User: The target is the MGS-like domain of the carbamoyl phosphate synthase large chain from Leuconostoc citreum: IKVPQYGNVLFTVADADKAEAINLAKRFNNLGFALFATSGTGAHFAEQNLPVDILDKIAESDNNSVAALRSQRLQVVINTTQADDRAESDGRLIRNAAIENAVPLFTALDTVSAFLDVLESRSFTVNEMK
The starting antibody Fv, with heavy (HC) and light (LC) chains each numbered sequentially, is: VH: QVQLQESGPGLVKPSETLSLTCTVSGFSASTSSIHWVRQAPGKGLEWLGVIYPNGITYYNTPFTSRLTISVDTSKNQFSLKLSSVTAADTAVYYCARVGFGGFAHWGQGTLVTVSS VL: EIVLTQSPDFQSVTPKEKVTITCRASQSVFYHFHWYQQKPDQSPKLLIKHVSELESGIPSRFSGSGSGTDFTLTINSLEAEDAATYYCQQSFNYPLTFGQGTKLEIK

Here is the predicted structure of the unmutated complex.
Amino acid sequence: IKVPQYGNVLFTVADADKAEAINLAKRFNNLGFALFATSGTGAHFAEQNLPVDILDKIAESDNNSVAALRSQRLQVVINTTQADDRAESDGRLIRNAAIENAVPLFTALDTVSAFLDVLESRSFTVNEMK
Amino acid sequence: QVQLQESGPGLVKPSETLSLTCTVSGFSASTSSIHWVRQAPGKGLEWLGVIYPNGITYYNTPFTSRLTISVDTSKNQFSLKLSSVTAADTAVYYCARVGFGGFAHWGQGTLVTVSS
Amino acid sequence: EIVLTQSPDFQSVTPKEKVTITCRASQSVFYHFHWYQQKPDQSPKLLIKHVSELESGIPSRFSGSGSGTDFTLTINSLEAEDAATYYCQQSFNYPLTFGQGTKLEIK
């Protein structure tokens, strides 16, 4: 799947991962990505002065993560889960929707960091040549 | 269906506090952010600030000492208070919600006039 | 603070003609950039989000283009109902900011 130079990235991460996720979100922001998050993750990002758009719970409106995935409005999904996640949680529905719609899904933050290393190298090279 | 509606007094005296509410439906105030934007008569749009689901706020710089944005999740309502108002605060005040980029949903706006 | 400067401030146009409105950002906002239409006594209406994506229900005669610091709203074949004030807006950094507006009138 081809990732554009700019895109919409969804963060929905477990509480234990939120501090590290902030650093990754800043890196996406510096590359020009728009930040989207579920309410708990997004509230944490807002504490760090990052502009972030909150997507609704799936049951509550059409402005939710699954709808965004089905319409190809999200280019990257970052989802980490706690061991006690339930099968019917929004997290599982989001993961399934990402897979069904061929949207890149990262479930471990160290792989997100490696992905960002690649993007930052490519973006840095292109910007310097222009 | 997402709807937002502003309400409050139309007239406020100088030096007093302007107080508005934004009642929302079609989404929960406990899981969504709301922005406030105003427009002085004949002028452009001015972003005032945002409140996030956990109550964290960010205010536009000129308003940091006078503006309070809050939420009452039990009433599905957001509130705006602007203290020490002057004639320069006369404007139509909007609450707005971001969709997939941009403010996709706006209230109808409420005019507040600051006058003796 | 990111300043958005629209051009022109005002334009009087003939129906069926092509109209362009430009907006320049004081620094790159990437694609965190949107256009609104506002008619008298109405709330702003989102036309285009993320530079070029038409909002649902907006006629296809509207289009957006640009990147980084320079953006354009185009109305192909202007209709009488398009008389309004148009605003650009960035959502890349806080504070969120709007352009000063461009008023279109029908000749």
């Amino acid at each position: 799947i081809k990732v554009p130079q700019y895109g919409n990235v969804l963060f929905t991460v477990a509480d234990a991962d939120k501090a590290e996720a902030i650093n990754l979100a800043k890196r996406f922001n510096n590359l020009g990505f728009a930040l989207f998050a579920t309410s708990g993750t997004g509230a944490h990002f807002a504490e760090q002065n990052l502009p972030v758009d909150i997507l609704d719970k799936i049951a509550e409106s059409d402005n939710n993560s699954v709808a965004a995935l089905r319409s190809q409005r999200l280019q990257v999904v970052i989802n980490t889960t706690q061991a006690d996640d339930r099968a019917e949680s929004d997290g599982r529905l989001i993961r399934n929707a990402a897979i069904e719609n061929a949207v890149p899904l990262f479930t471990a933050l160290d792989t997100v960091s490696a992905f960002l290393d690649v993007l930052e190298s490519r973006s840095f090279t292109v910007n310097e040549m222009k | 269906q997402v709807q937002l509606q502003e309400s409050g007094p139309g007239l406020v005296k100088p030096s007093e506090t302007l107080s508005l509410t934004c009642t929302v439906s079609g989404f929960s105030a406990s899981t969504s952010s709301i922005h406030w934007v105003r427009q002085a008569p004949g002028k452009g749009l001015e972003w005032l600030g945002v409140i996030y689901p956990n109550g964290i706020t960010y205010y536009n710089t000129p308003f940091t000492s006078r503006l309070t944005i809050s939420v009452d999740t039990s009433k599905n309502q957001f509130s705006l208070k602007l203290s020490s108002v002057t004639a320069a605060d006369t404007a139509v005040y909007y609450c707005a919600r971001v969709g997939f980029g941009g403010f996709a949903h706006w209230g109808q706006g409420t005019l507040v006039t600051v006058s003796s | 603070e990111i300043v958005l400067t629209q051009s022109p401030d005002f334009q009087s146009v003939t129906p069926k003609e092509k109209v362009t409105i430009t907006c320049r950002a004081s620094q790159s906002v990437f694609y965190h950039f949107h256009w609104y239409q506002q008619k008298p006594d109405q709330s702003p209406k989102l036309l285009i989000k993320h530079v070029s994506e038409l909002e649902s229900g907006i006629p296809s005669r509207f289009s957006g283009s640009g990147s980084g610091t320079d953006f354009t709203l185009t109305i192909n074949s202007l209709e009488a109902e398009d008389a309004a004030t148009y605003y650009c807006q960035q959502s890349f950094n806080y504070p969120l900011t709007f352009g000063q507006g461009t008023k279109l009138e029908i000749k």

Reply: All structures and outcomes here are computed predictions, untested by experiment.

User: The first step is LC F92R. The phenylalanine rests against target N29. How well does the variant bind?

Reply: Probably far better, and it becomes the running best. Arginine keeps that contact and hydrogen-bonds to both the side chain and backbone of target N29, which likely suits this polar spot better than a nonpolar ring.

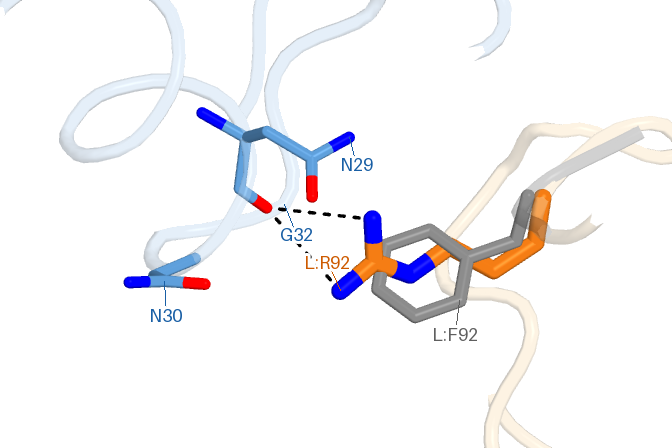
LC F92R near target N29, N30 and G32, with the old side chain gray, the new one orange and target residues blue. Each close-up shows one of several predicted models, with close polar atoms joined by dashes; the text counts only contacts that most of the models share.

User: LC F30 touches target Y6, L31 and G32. Does LC F30L strengthen or weaken binding?

Reply: It is predicted to weaken it greatly. Leucine contacts target N30 and G32, and neighboring LC Y31 loses its hold on target G7. The larger ring may help seat this loop.

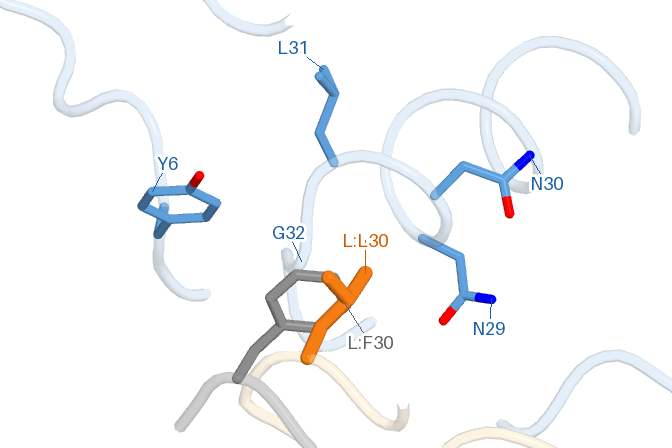
LC F30L with target Y6 and N29 to G32.

User: LC R92 bonds to target N29, and LC Y94 lies against target P51. What happens with LC R92F plus LC Y94V?

Reply: Predicted binding drops sharply. Both new side chains only graze the target. Lost hydrogen bonds and lost packing could each contribute.

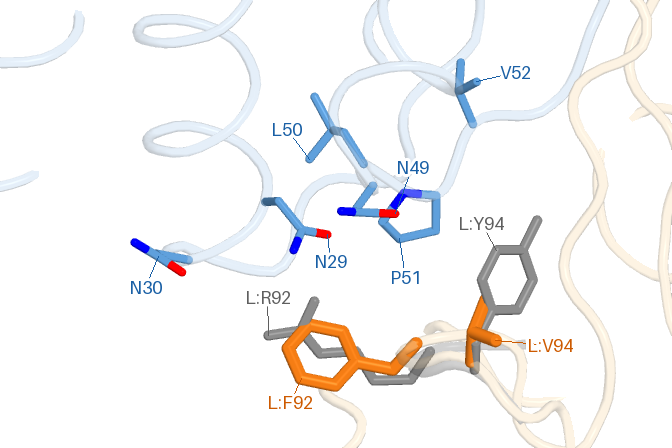
LC R92F and Y94V with target N29, N30 and N49 to V52.

User: LC H32 bonds to the target's G32 backbone and touches its A34, while LC S91 skims target P51. How does LC H32L with LC S91D rank against the running best?

Reply: Far below it in the predictions. No reliable binding arrangement emerges, so contacts cannot explain the loss.

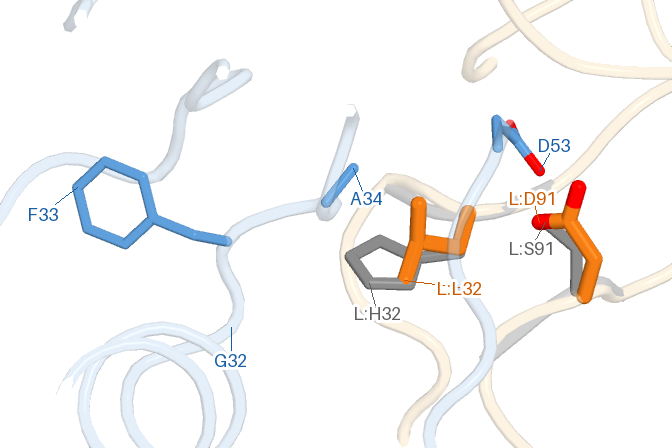
LC H32L and S91D laid onto the earlier pose, with target G32, F33, A34 and D53.

User: HC N54 touches target A43 and bonds to its backbone. What is the impact of HC N54E?

Reply: Predicted binding strength increases, and the mutation joins LC F92R in the running best. Glutamate makes little contact with target A43, so the contacts leave this gain unexplained.

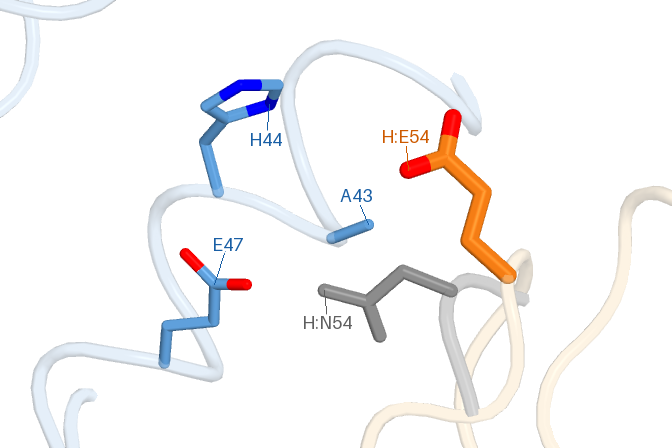
HC N54E with target A43, H44 and E47.

User: LC Y31 packs against target Y6, G7, N8 and A34, hydrogen-bonding to the last three. LC H32 meets target G32 and A34. How is binding after LC Y31F and LC H32N?

Reply: Probably weaker. Phenylalanine still packs but forms no hydrogen bonds, and asparagine scarcely reaches the target. This step alone cannot separate their effects.

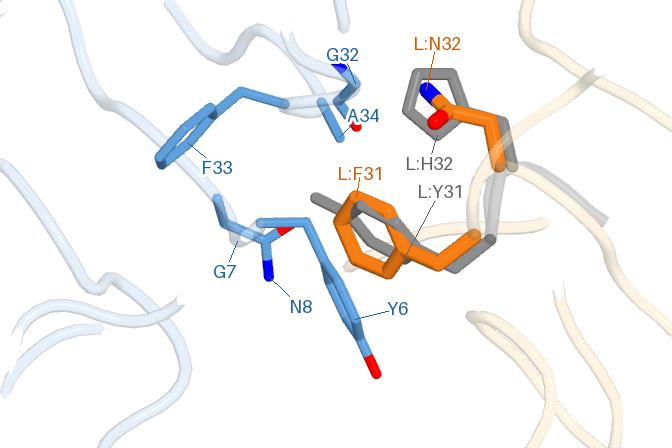
LC Y31F and H32N with target Y6 to N8 and G32 to A34.

User: HC I56 contacts target A46 and E47. Does HC I56V, paired with the same LC Y31F, strengthen or weaken binding?

Reply: Neither; predicted binding stays about the same, and the running best stands. Both replacements keep their packing partners, which may be enough here.

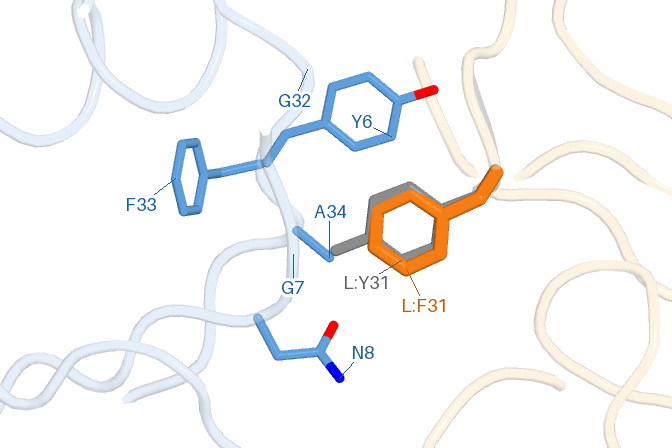
LC Y31F with target Y6, G7, N8 and A34.

User: What happens with LC Y31F alone, where tyrosine bonds to target G7, N8 and A34?

Reply: Predicted binding stays roughly put, so tyrosine remains. Packing survives without the hydrogen bonds, suggesting that the ring matters more than the hydroxyl. This also points to LC H32N as the likely liability in the earlier pair.

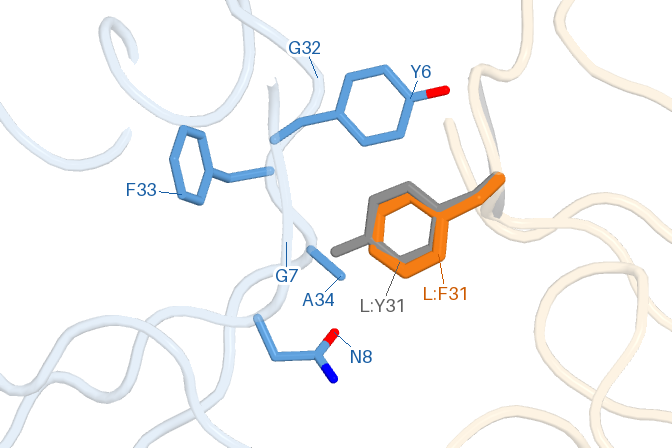
LC Y31F beside target Y6 to N8 and G32 to A34.

User: HC S33 grazes target I54, and LC Y94 contacts target N49 and P51. Where does HC S33I with LC Y94Q rank?

Reply: Far below the running best in predicted binding. The complex is too uncertain to interpret, and neither mutation can be singled out.

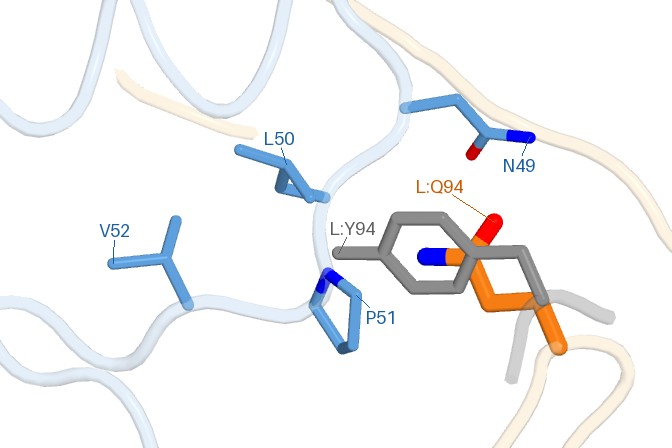
LC Y94Q with target N49 to V52.

User: HC V98 sits against target D53, and LC Y94 against target N49 and P51. What is the impact of HC V98L with LC Y94F?

Reply: Computed binding strength increases, and both mutations enter the running best. Leucine still meets target D53, while phenylalanine adds target A46 and L50 to that position's contacts. The HC F100 backbone also gains a hydrogen bond to target D53. A closer fit may explain the gain, but the credit belongs to the pair.

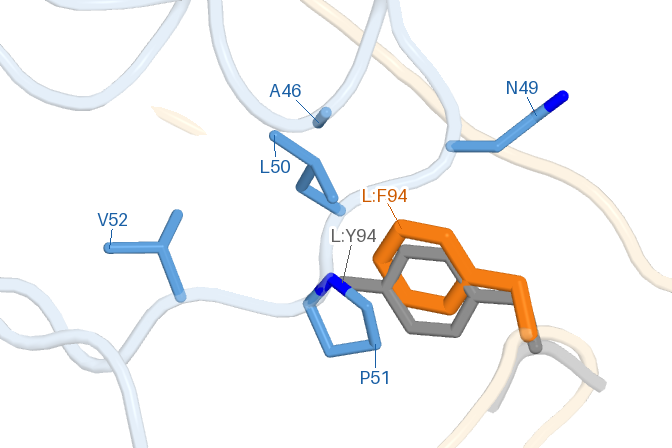
LC Y94F with target A46 and N49 to V52.

User: LC R92 bonds to the side chain and backbone of target N29. How well does the LC R92Q variant bind?

Reply: Probably far less well. Glutamine bonds to target N29 only through its own backbone, and two HC backbone bonds to target D53 disappear. Polarity alone seems insufficient without arginine's reach or charge.

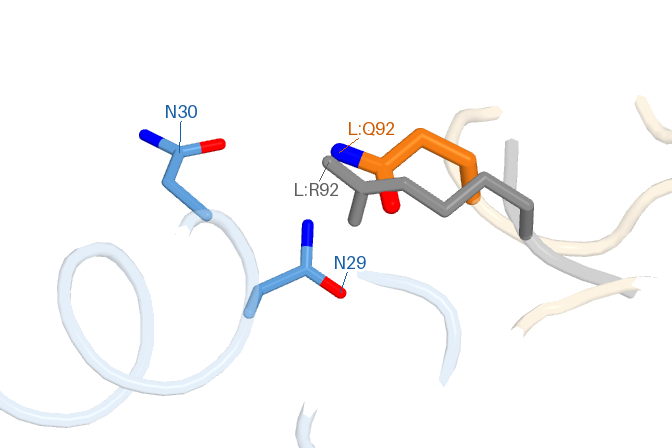
LC R92Q with target N29 and N30.

User: HC S33 only brushes target I54. Does HC S33P strengthen or weaken binding?

Reply: It is predicted to weaken it severely. Proline packs against target I54, but contacts elsewhere with target S39, A43 and A46 are lost. Its constrained backbone may shift the surrounding loops.

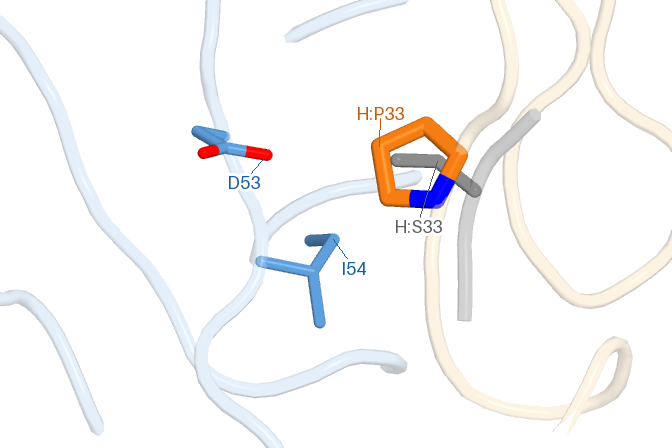
HC S33P with target D53 and I54.

User: LC R92 holds target N29, while LC N93 hardly meets target P51. What happens with LC R92L and LC N93M?

Reply: Modelled binding falls steeply. Leucine bonds to target N29 only through its own backbone, and methionine stays at the fringe of target P51. Losing arginine is a plausible cause, though this step does not isolate it.

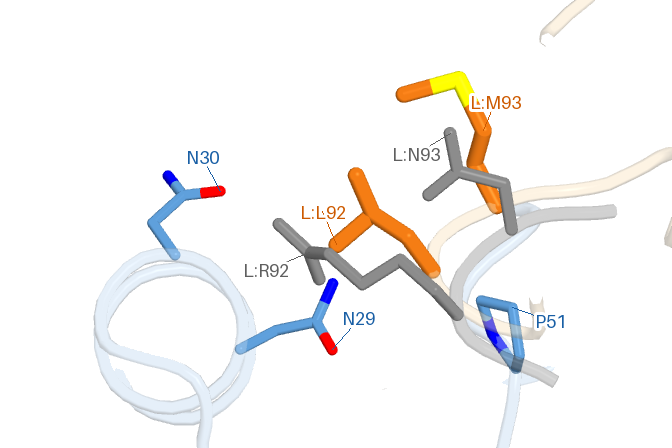
LC R92L and N93M with target N29, N30 and P51.

User: LC Y31 engages target Y6, G7, N8 and A34. How does LC Y31M rank against the running best?

Reply: Below it, by prediction. Methionine retains only target Y6. Since phenylalanine is tolerated here, the likely cost is losing the broad packing of a flat ring.

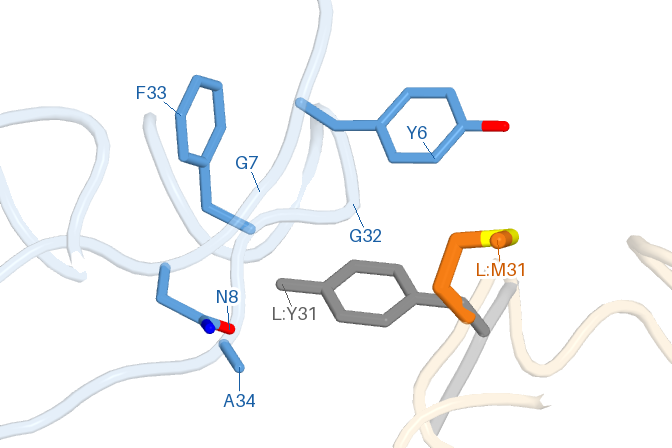
LC Y31M with target Y6 to N8 and G32 to A34.

User: LC H32 bonds to the backbone of target G32 and touches target A34. What is the impact of LC H32Y?

Reply: Expected binding strength decreases greatly. Tyrosine packs along target G32 to A34 and bonds to target N29, F33 and A34, yet the G32 bond goes, as do contacts elsewhere with target S39 and A46. The bulkier ring may nudge the rest of the interface out of place.

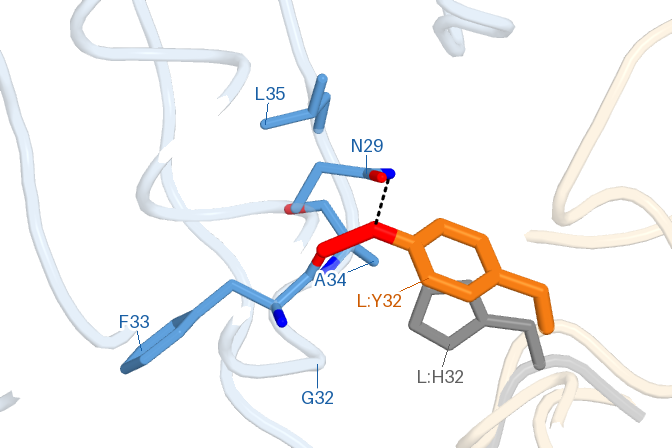
LC H32Y with target N29 and G32 to L35.

User: HC Y52 lies against target A43, A46, V52 and I54, and bonds to that valine's backbone. How is binding after HC Y52F?

Reply: Probably far weaker, with no dependable pose to inspect. Only the hydroxyl is removed, which suggests that its bond to target V52 is an anchor.

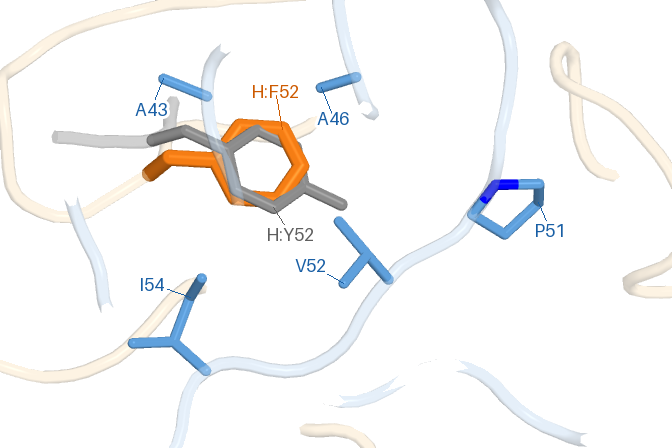
HC Y52F with target A43, A46, P51, V52 and I54.

User: HC Y52 has those same contacts, while HC F100 packs against target F36, L55, A68, R73 and L74. Does HC Y52R with HC F100H strengthen or weaken binding?

Reply: The pair is predicted to weaken it greatly, and the antibody cannot be placed with confidence. More polar side chains may fit these largely nonpolar patches poorly, but their separate effects are unknown.

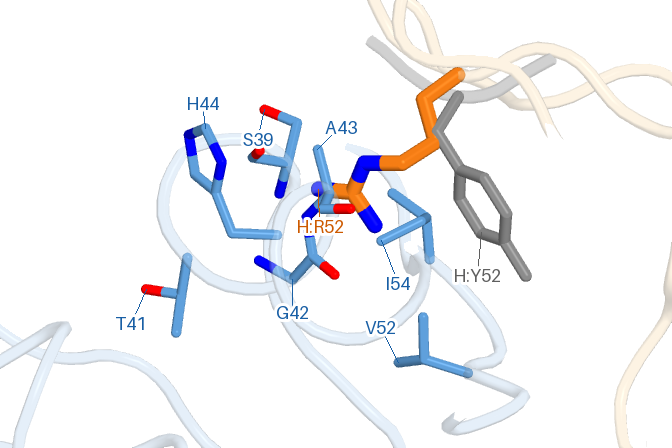
HC Y52R laid onto the earlier pose, with target S39, A43, H44, V52 and I54.

User: Which design is best overall?

Reply: The one carrying HC N54E, HC V98L, LC F92R and LC Y94F. It has a confidently modelled interface and is predicted to bind far better than the start: VH: QVQLQESGPGLVKPSETLSLTCTVSGFSASTSSIHWVRQAPGKGLEWLGVIYPEGITYYNTPFTSRLTISVDTSKNQFSLKLSSVTAADTAVYYCARLGFGGFAHWGQGTLVTVSS VL: EIVLTQSPDFQSVTPKEKVTITCRASQSVFYHFHWYQQKPDQSPKLLIKHVSELESGIPSRFSGSGSGTDFTLTINSLEAEDAATYYCQQSRNFPLTFGQGTKLEIK

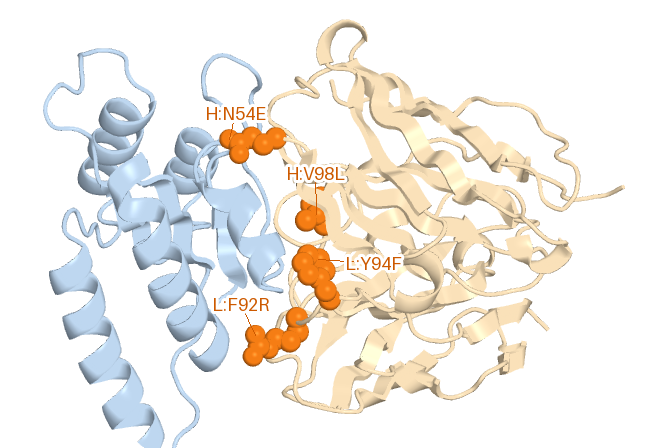
The whole final complex, with the target pale blue, the binder pale orange and side chains that differ from the start as orange spheres.

User: What does this target want from a binder?

Reply: The predictions favor arginine at LC 92 to bond with target N29, and tyrosine at HC 52 to reach the backbone of target V52. Along target Y6 to N8 and L31 to A34, they favor phenylalanine at LC 30, tyrosine or phenylalanine at LC 31, and histidine at LC 32.

They also favor HC L98 and LC F94 together, packed against target D53 and the patch around target P51 respectively, and glutamate at HC 54, which bonds to target H44 in the final model. That model retains HC F100 on a mostly hydrophobic patch and a salt bridge from HC R97 to target D56, though neither position is varied alone.

The predictions argue against replacing LC R92 or LC H32, giving up the rings at LC 30 and 31, and putting proline at HC 33. A hydroxyl appears dispensable at LC 31 but crucial at HC 52, and extra local contacts can come with weaker predicted binding when others are lost across the interface.